# Exploring a nanobody interface with a DUF1249 protein

The target is a DUF1249 domain-containing protein.

Target sequence: MSAVLDSRQALLPGRFGFLMGLYAENYHRLVRLFAPQELPPGFYLSSVDDGLDVRLQVQERHPYTLELELTYNFVDAHTGQPSPSAQLRMYTDAHVAEALHCHPGRHLWQVLGPFPPAHTVLQHRLRMNGFLSRWLEYLAEQGHSKGTLERLEDHQSPDEALQEPPNEPL

Starting nanobody, numbered sequentially rather than by an antibody scheme: ELQLVESGGGLVQAGGSLTVSCAASGFTSKYHSDGWSRQAPGKERELVAVIKVKGGPLYEDTVKGRFTISRDNAKNTLYLQMNSLKPEDTAMYYCARIDITGPMRVYWGQGTQVTVSG

Computed backbone of the complex, before any changes:
């Protein structure tokens, strides 16, 4: 038996368990923060005195899942895009939530390629969902809550709002 | 067509003042955040000031107390009053609008040059 077990190999079972715990914690943090599972589809804004606004979009609802987007109303100078931004899925039957991708960016497969090793996928998911956990905690510390969340009125169809003029990232 | 057009840039002496403007046209959403960013030669673009959808404006620390952002909704125009200008404020100044209904989109103007001499 080699005494040199790769620490990544020794950590994979524990790291998977940690990821599942992180999914559960993120669900709990989302429920405490904004309770999105109770919200109809639409756009919501949360404002606090000394911080940027946070936009929550409840995108689609299914019997046991909902899809959300959570974004600071702030432009990252480096990317020219809203940042941080996270596309989220909540599984209301399993009480877990995951970040599907963070920042204006690509899906997992576009970032990692078509056949990434299992440990690379796990590390990427840990990074994204770890960031989400810290971000949700920070938002709560800044005073965001159900009490600061306001539903925005829809003024036009989503199709009209989807057309994007060219952006000029520098 | 959706447009943001900056104006009012120019050359100004250190310690002086300047106001830049941004005229917005073609926008139909009333839920937007407006702001100013700047980019000096060889540097990354940085956020300067934001008028939030709700609540008061936010300022980057190095301009706080010197710059004032404002918006005239009747004229659909965003302003940045810059006082006590320093040579390090020299940059291309861009206005930006973030429409928070629909896809989260950032719209940029073409920029106006501010040059602070001395």
């Amino acid at each position: 038996m080699s005494a040199v077990l790769d620490s990544r190999q020794a950590l994979l079972p524990g790291r998977f368990g940690f990821l599942m715990g992180l999914y559960a914690e993120n669900y709990h943090r989302l429920v405490r923060l904004f309770a999105p599972q109770e919200l109809p589809p639409g756009f919501y804004l949360s404002s606090v005195d000394d911080g940027l606004d946070v936009r929550l979009q409840v995108q689609e609802r299914h019997p046991y899942t909902l899809e959300l987007e959570l974004t600071y109303n702030f432009v990252d100078a480096h990317t020219g895009q809203p940042s941080p931004s996270a596309q989220l899925r909540m599984y209301t039957d399993a009480h877990v939530a995951e970040a599907l991708h963070c920042h204006p960016g690509r899906h997992l497969w576009q970032v990692l390629g078509p056949f990434p090793p299992a440990h690379t996928v796990l590390q990427h998911r840990l990074r994204m969902n770890g960031f989400l956990s810290r971000w949700l905690e920070y938002l709560a510390e800044q005073g965001h809550s159900k009490g600061t969340l306001e539903r925005l009125e829809d003024h036009q169809s989503p199709d009209e709002a989807l057309q994007e003029p060219p952006n000029e990232p520098l | 067509e959706l447009q943001l057009v900056e104006s009012g840039g120019g050359l100004v002496q250190a310690g002086g003042s300047l106001t830049v403007s941004c005229a917005a046209s073609g926008f139909t959403s009333k839920y937007h955040s407006d702001g100013w960013s700047r980019q000096a030669p060889g540097k990354e673009r940085e956020l300067v000031a934001v008028i939030k959808v709700k609540g008061g404006p936010l300022y980057e620390d190095t301009v706080k107390g010197r710059f004032t952002i404002s918006r005239d909704n009747a004229k659909n125009t965003l302003y940045l009053q810059m006082n006590s200008l320093k040579p390090e404020d020299t940059a291309m100044y861009y206005c930006a609008r973030i429409d928070i209904t629909g896809p989260m989109r950032v719209y940029w103007g073409q920029g106006t040059q501010v040059t602070v001499s001395g």

Every structure and binding outcome here is a computational prediction, not a measurement.

## 1. S29E and T101Y

Together, S29E in CDR1 and T101Y in CDR3 are expected to enhance affinity. Ser29 has no stable partner, whereas Glu29 hydrogen-bonds to the target's His155. Thr101 only grazes the surface, while the larger tyrosine ring lies against target residues Phe43, Leu152, Glu153 and Asp154. Either change could account for the gain, and both enter the baseline, the best design so far.

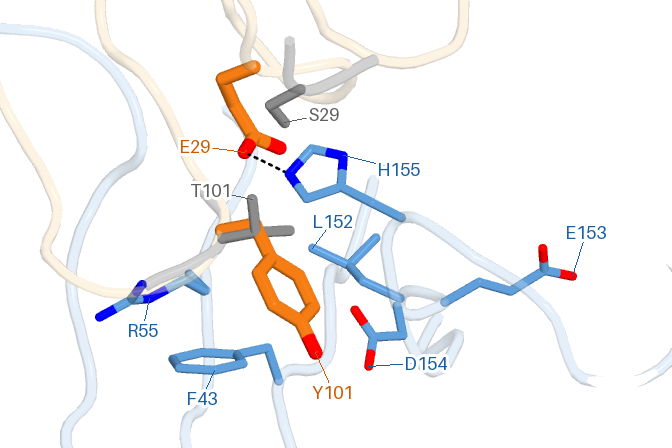
T101Y and S29E near target Phe43, Leu152 and His155, with old side chains gray, new ones orange and target residues blue. Only one of the repeated predictions is pictured each time, with dashes for its possible hydrogen bonds; the description keeps to bonds found in a majority of the models.

## 2. M104F

With M104F in CDR3, predicted binding is reduced. Met104 nestles among the target's Arg55, Thr71, Asn73 and Pro82. Phenylalanine misses Thr71, and the nanobody's Val50 and Ala96 lose contact with target Phe74. A flexible chain probably fits here better than a rigid ring, so methionine stays.

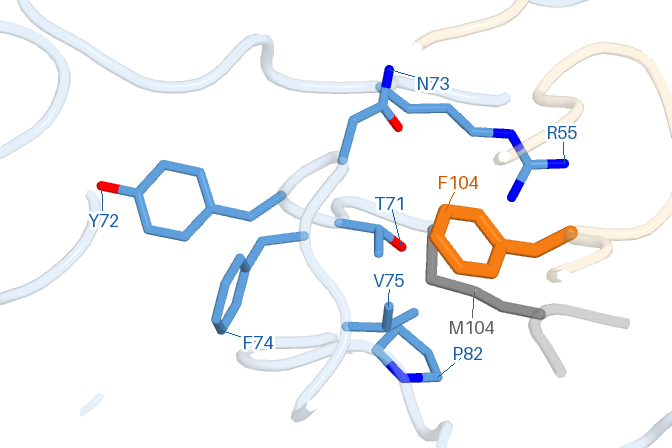
M104F among target Arg55, Thr71, Asn73 and Pro82.

## 3. I98L and G102P

The CDR3 pair I98L and G102P has a strongly negative predicted effect. Leu98 keeps isoleucine's contacts with target Asn73, Phe74 and Val75 and adds Pro82. Pro102 meets target Phe43 but forfeits glycine's backbone hydrogen bond to Arg55. Proline restricts the backbone and has no amide hydrogen, making it the likelier cause, though the changes are not separated. Neither is kept.

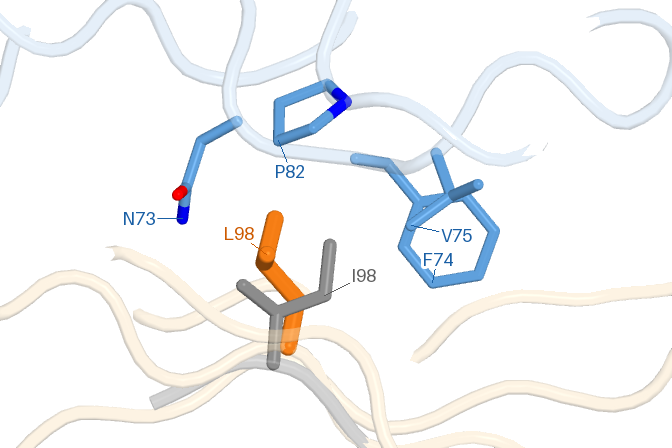
I98L beside target Asn73, Phe74, Val75 and Pro82, with the old binder overlaid on the new pose.

## 4. T28S, Y31F and G102T

The modelled interface deteriorates when T28S and Y31F in CDR1 accompany G102T. Ser28 loses a faint contact with target His155. Phe31 still rests on target Leu152 but lacks the hydroxyl for tyrosine's hydrogen bond to the Glu153 backbone. Thr102 gives up the bond to target Arg55, and the nanobody shifts. Either missing bond could matter, and the baseline stands.

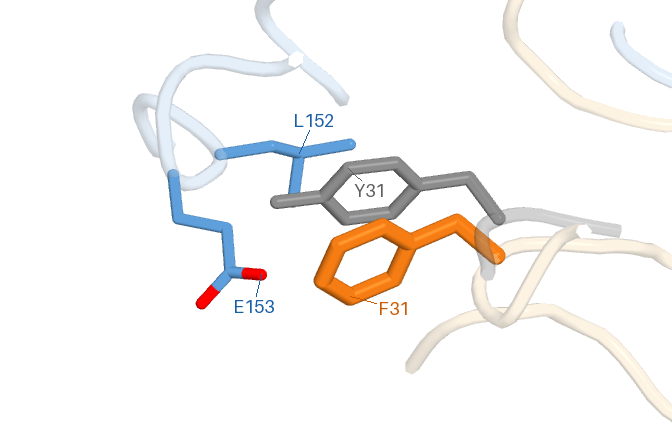
Y31F against target Leu152 and Glu153, with the old binder overlaid on the new pose.

## 5. K52H and G102F

Pairing K52H in CDR2 with G102F is expected to reduce affinity sharply. In the baseline, Lys52 lies along target Asp53 and hydrogen-bonds to the backbone of Val48 and Gly51. The mutant yields no reliable binding geometry and is dropped. Histidine may lack lysine's reach, and phenylalanine may disturb the loop where Gly102 bonds to target Arg55.

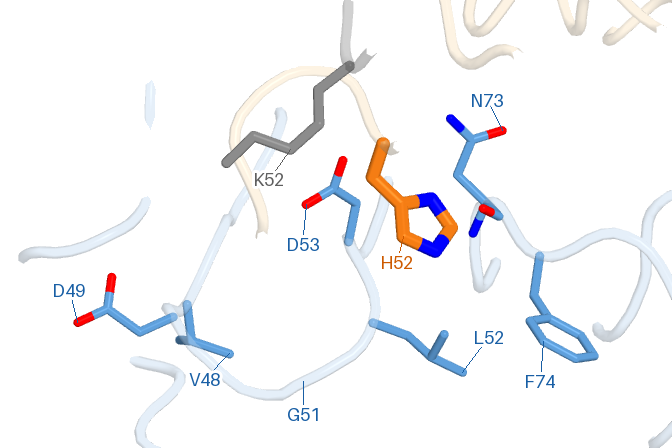
K52H near target Val48, Gly51 and Asp53.

## 6. K52L, I98L and I100M

Predicted binding falls steeply with K52L, I98L and I100M. Leu52 touches target Leu52 and Asp53, but its hydrocarbon side chain cannot replace lysine's hydrogen bonds. In CDR3, Leu98 trades target Phe74 for Pro82, while Met100 keeps the backbone bond to target Arg55 but loses Leu152. The nanobody also moves, leaving no single change to blame, and the set is discarded.

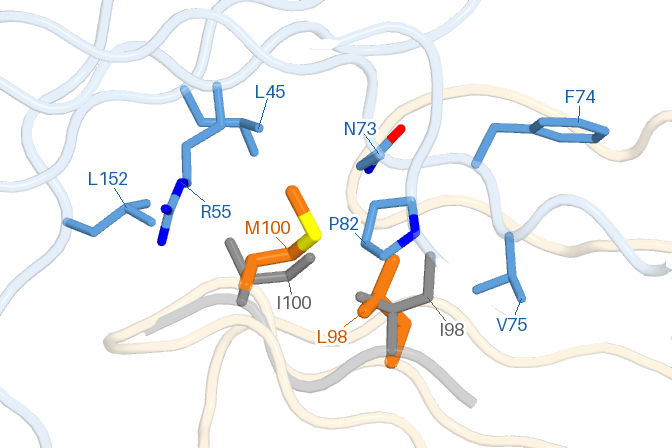
I100M and I98L near target Arg55, Asn73, Phe74 and Leu152.

## 7. K54N, I100E and M104W

For K54N, I100E and M104W, the predicted effect is strongly negative. No dependable complex emerges, so only the old contacts offer clues. Asn54 in CDR2 lacks the charge for lysine's salt bridge to target Glu150. Glu100 puts a charge where isoleucine meets target Leu152, and Trp104 may be too bulky for methionine's niche. The baseline is retained.

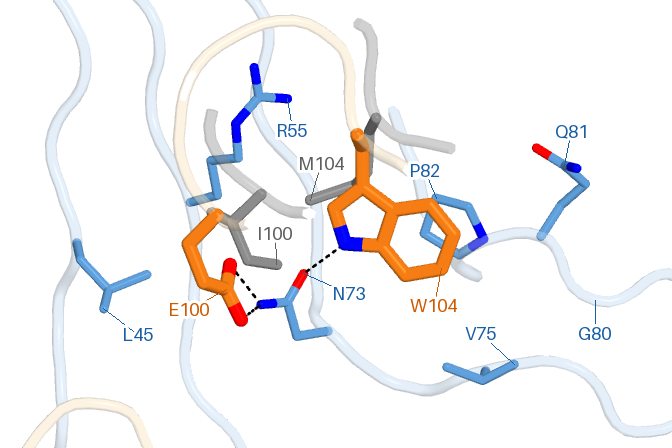
M104W and I100E near target Leu45, Arg55, Asn73 and Pro82.

## 8. G102Y

On its own, G102Y is expected to reduce affinity. Tyrosine reaches the target's His155 and Pro166, but the backbone bond to Arg55 disappears. The nanobody shifts, and its Tyr101 leaves target Leu152 while gaining His155. Glycine stays, its advantage probably being a backbone shape or close approach that a side chain hinders.

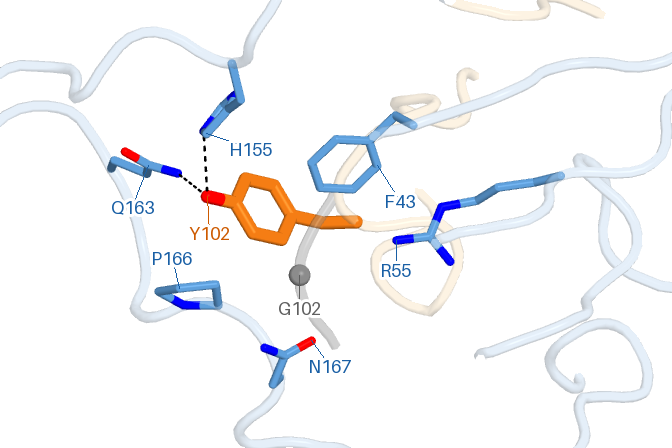
G102Y with target Arg55, His155 and Pro166.

## 9. M104G and R105K

The neighbouring CDR3 changes M104G and R105K reduce predicted binding. Gly104 merely brushes target Gln81 and Pro82, abandoning methionine's packing against Arg55, Thr71 and Asn73. Neither arginine nor lysine at 105 engages the target consistently. That points toward the missing methionine, although an indirect effect of Lys105 remains possible. Neither change carries forward.

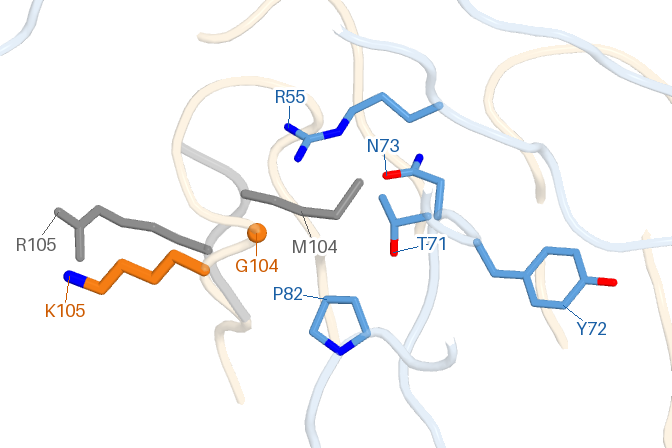
M104G and R105K with target Arg55, Thr71, Asn73 and Pro82.

## 10. V50L

Predicted binding is essentially unchanged by V50L in CDR2. Valine sits against target Phe74, whereas leucine only skims Leu52 and Asn73. As the nanobody resettles, its Ser33 hydrogen-bonds to target Asn73 and its Lys52 forms a salt bridge with target Asp53. Gains and losses appear to cancel, and the baseline keeps valine.

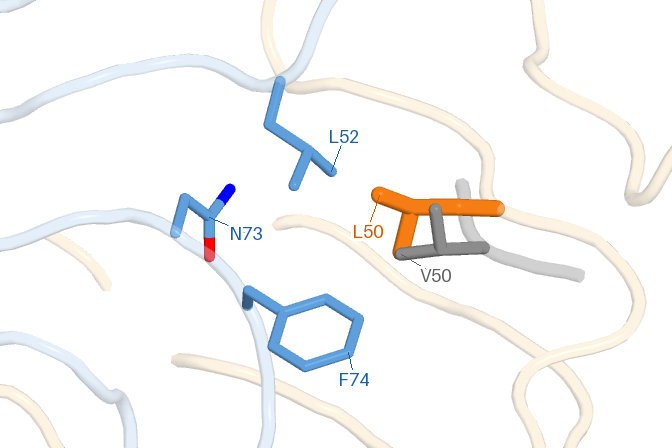
V50L near target Leu52, Asn73 and Phe74.

## 11. D34M

D34M in CDR1 has a roughly neutral predicted effect. Aspartate makes only glancing contact with target Phe74, and methionine finds no lasting partner. This position seems too loosely involved for the switch from charged to hydrophobic to matter, so Asp34 remains.

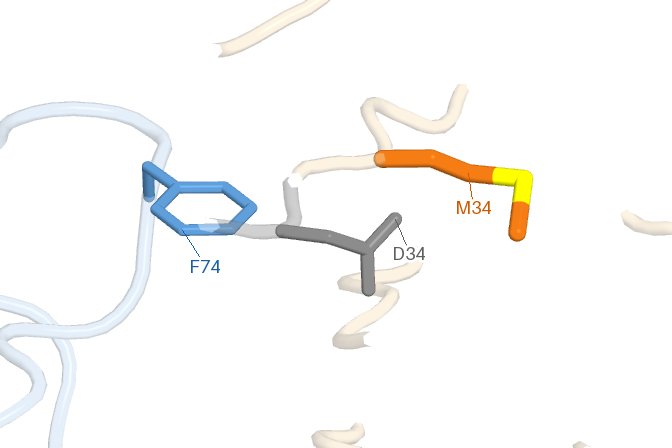
D34M near target Phe74.

## 12. I100K

The modelled interface deteriorates severely with I100K. Ile100 fits against target Arg55, Asn73 and Leu152 while its backbone bonds to Arg55. The lysine mutant cannot be placed on the target with confidence and is rejected. A plausible reason is that it replaces compact hydrophobic packing with a positive charge right beside an arginine.

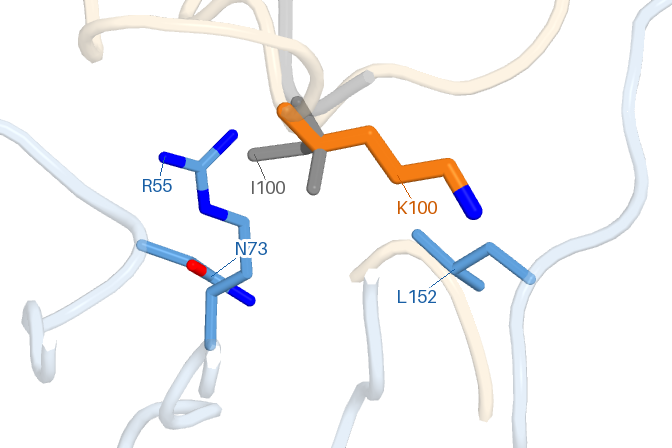
I100K overlaid on the earlier design's pose, beside target Arg55, Asn73 and Leu152.

## 13. K30V, K52Q and G102V

Combining K30V, K52Q and G102V is expected to reduce affinity. Val30 in CDR1 loses lysine's light contact with target Glu153 and His155. Gln52 still hydrogen-bonds to the target backbone, at Gly51 and Asp53 instead of Val48 and Gly51. Val102 loses the bond to target Arg55, and the pose shifts. This echoes G102Y, though any of the changes could contribute, and none is adopted.

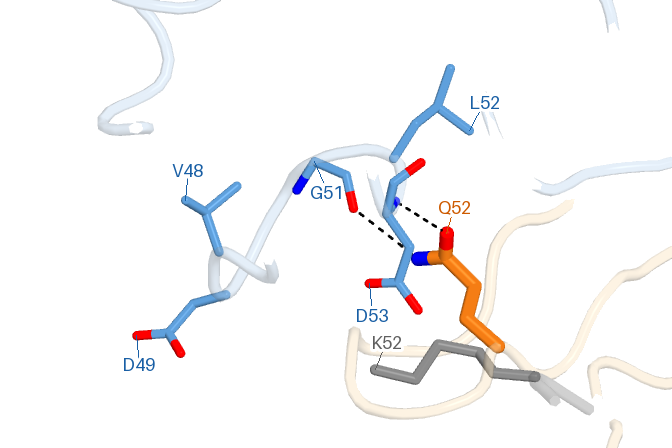
K52Q beside target Val48, Gly51, Leu52 and Asp53.

## 14. K52G, I98D and I100W

The predicted effect of K52G, I98D and I100W is negative. Gly52 surrenders lysine's hydrogen bonds, and Asp98 holds target Phe74 but loses Asn73 and Val75. Trp100 covers target Leu45, Arg55 and Leu152 without the backbone bond to Arg55. New backbone bonds from the nanobody's Lys54 and Gly55 to target Asp53 apparently fail to compensate, so the baseline holds.

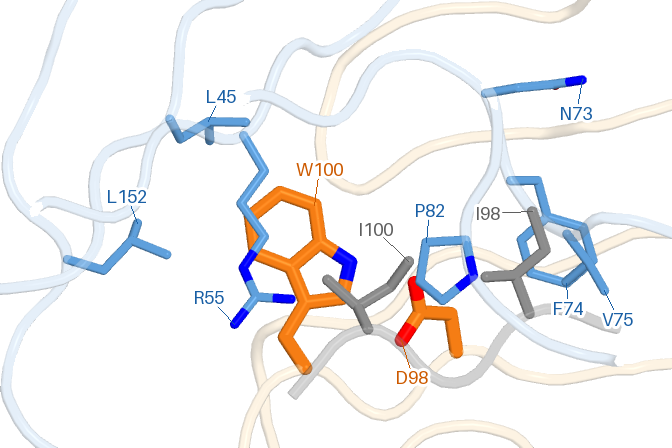
I100W and I98D among target Leu45, Arg55, Phe74 and Val75.

## 15. K52W, L58Y and V106Y

With K52W, L58Y and V106Y, predicted binding is greatly reduced. In the baseline, Lys52 and Leu58 of CDR2 hold the target loop from Val48 to Asp53, while Val106 of CDR3 meets target Val75 and Pro82. Large aromatic rings may overcrowd these sites, but without a credible pose that remains conjecture. The mutant is set aside.

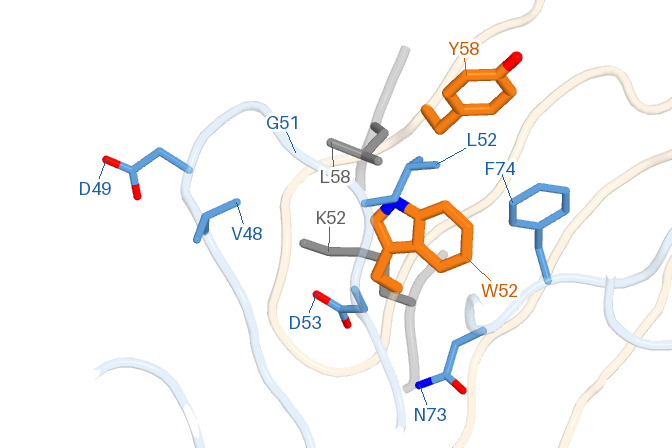
K52W and L58Y near target Val48, Gly51, Leu52 and Asp53.

## 16. P57T

P57T in CDR2 improves predicted binding and joins the baseline. Neither proline nor threonine makes sustained contact with the target. Elsewhere, the nanobody's Tyr101 exchanges target Glu153 for His155, its Val53 loses a backbone bond to target Asp53, and its Met104 leaves target Asn73. These contacts do not explain the gain, though removing proline might relax the loop.

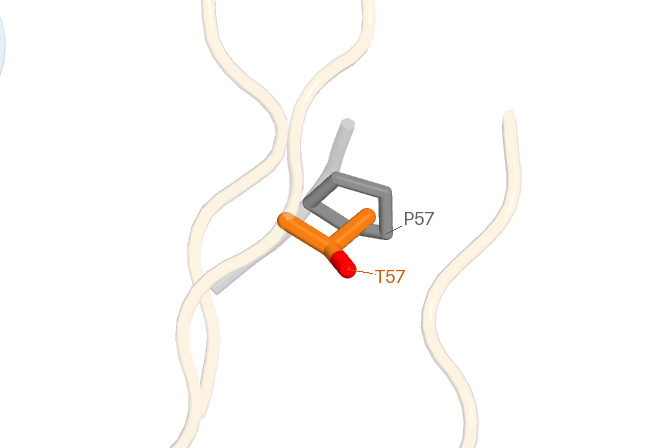
P57T, with no target residue close enough to be drawn.

## 17. K30R, K54H and I98L

The modelled interface improves with K30R, K54H and I98L, giving a new baseline. Lys30, which had formed a salt bridge with target Glu153, becomes an arginine lying against His155 and Ser157. His54 replaces the salt bridge to target Glu150 with a hydrogen bond. Leu98 keeps target Val75 and swaps Phe74 for Asn73.

The pose shifts, so a better overall fit may outweigh the lost charge pairs, but no change can be credited alone. I98L also appears in mutants 3 and 6, a reminder that a poor combination need not condemn every member.

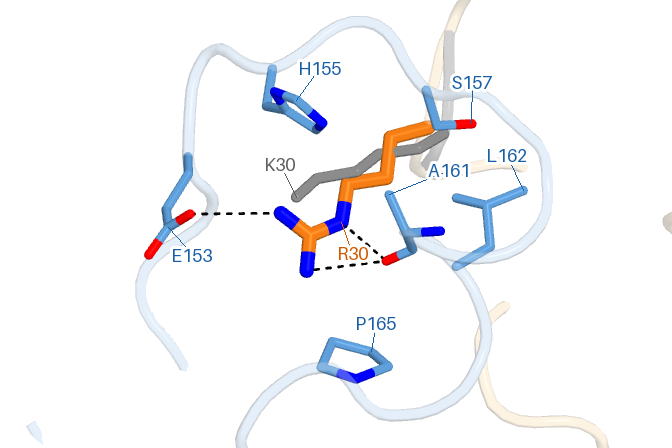
K30R near target Glu153, His155 and Ser157, with the old binder overlaid on the new pose.

## 18. E29P

E29P in CDR1 leaves predicted binding about the same. In this baseline Glu29 only grazes target Ser157, so there is probably little to lose when proline makes no regular contact. Glutamate is retained.

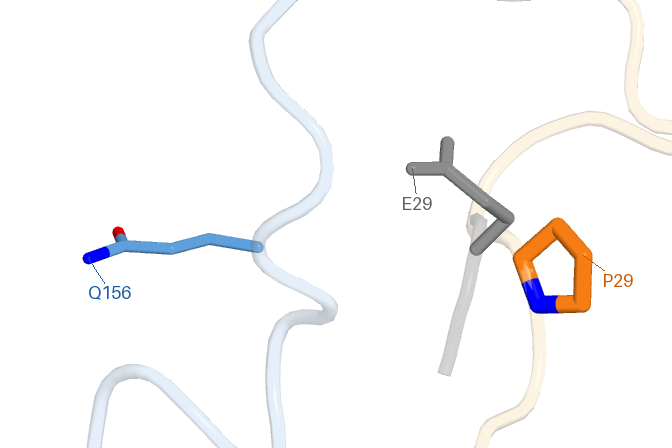
E29P near target Gln156.

## The best design and what the predictions favor

Mutant 17 is the best overall. It carries S29E, K30R, K54H, P57T, I98L and T101Y, and its predicted binding is far better than that of the starting nanobody.

Final sequence: ELQLVESGGGLVQAGGSLTVSCAASGFTERYHSDGWSRQAPGKERELVAVIKVHGGTLYEDTVKGRFTISRDNAKNTLYLQMNSLKPEDTAMYYCARLDIYGPMRVYWGQGTQVTVSG

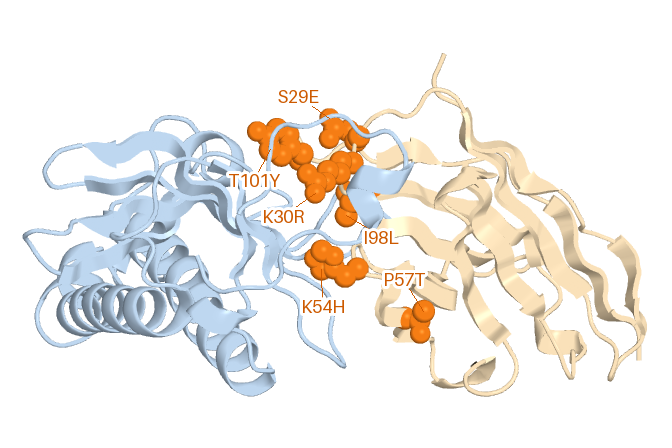
The final complex, with the target pale blue, the nanobody pale orange and side chains that differ from the start as orange spheres.

The predictions favor a largely hydrophobic CDR3 whose backbone hydrogen-bonds to target Arg55. That means compact, nonpolar isoleucine at 100, glycine at 102 and flexible methionine at 104. An aromatic Tyr101 covers target Phe43 and Leu152, while the nanobody's Leu98, Val106 and framework Trp108 gather around target Val75, and its Leu47 meets target Phe74.

In CDR2, the favored residue at 52 is lysine, long enough to bond to the target's loop backbone and charged to pair with Asp53. Every mutant replacing it fares worse, although always alongside other changes. Aliphatic Val53 and Leu58 supply packing, polar His54 faces target Glu150, and threonine is preferred to proline at 57. In CDR1, Thr28, Arg30 and Tyr31 follow the target stretch from Leu152 to Ser157, with tyrosine offering both a ring and a hydrogen bond.

The predictions argue against a side chain at nanobody position 102, a charge at 100, and an aromatic ring or glycine at 104. Positions 29, 34 and 50 appear more forgiving. Added bulk looks most promising where it leaves the backbone bonds to target Arg55 intact.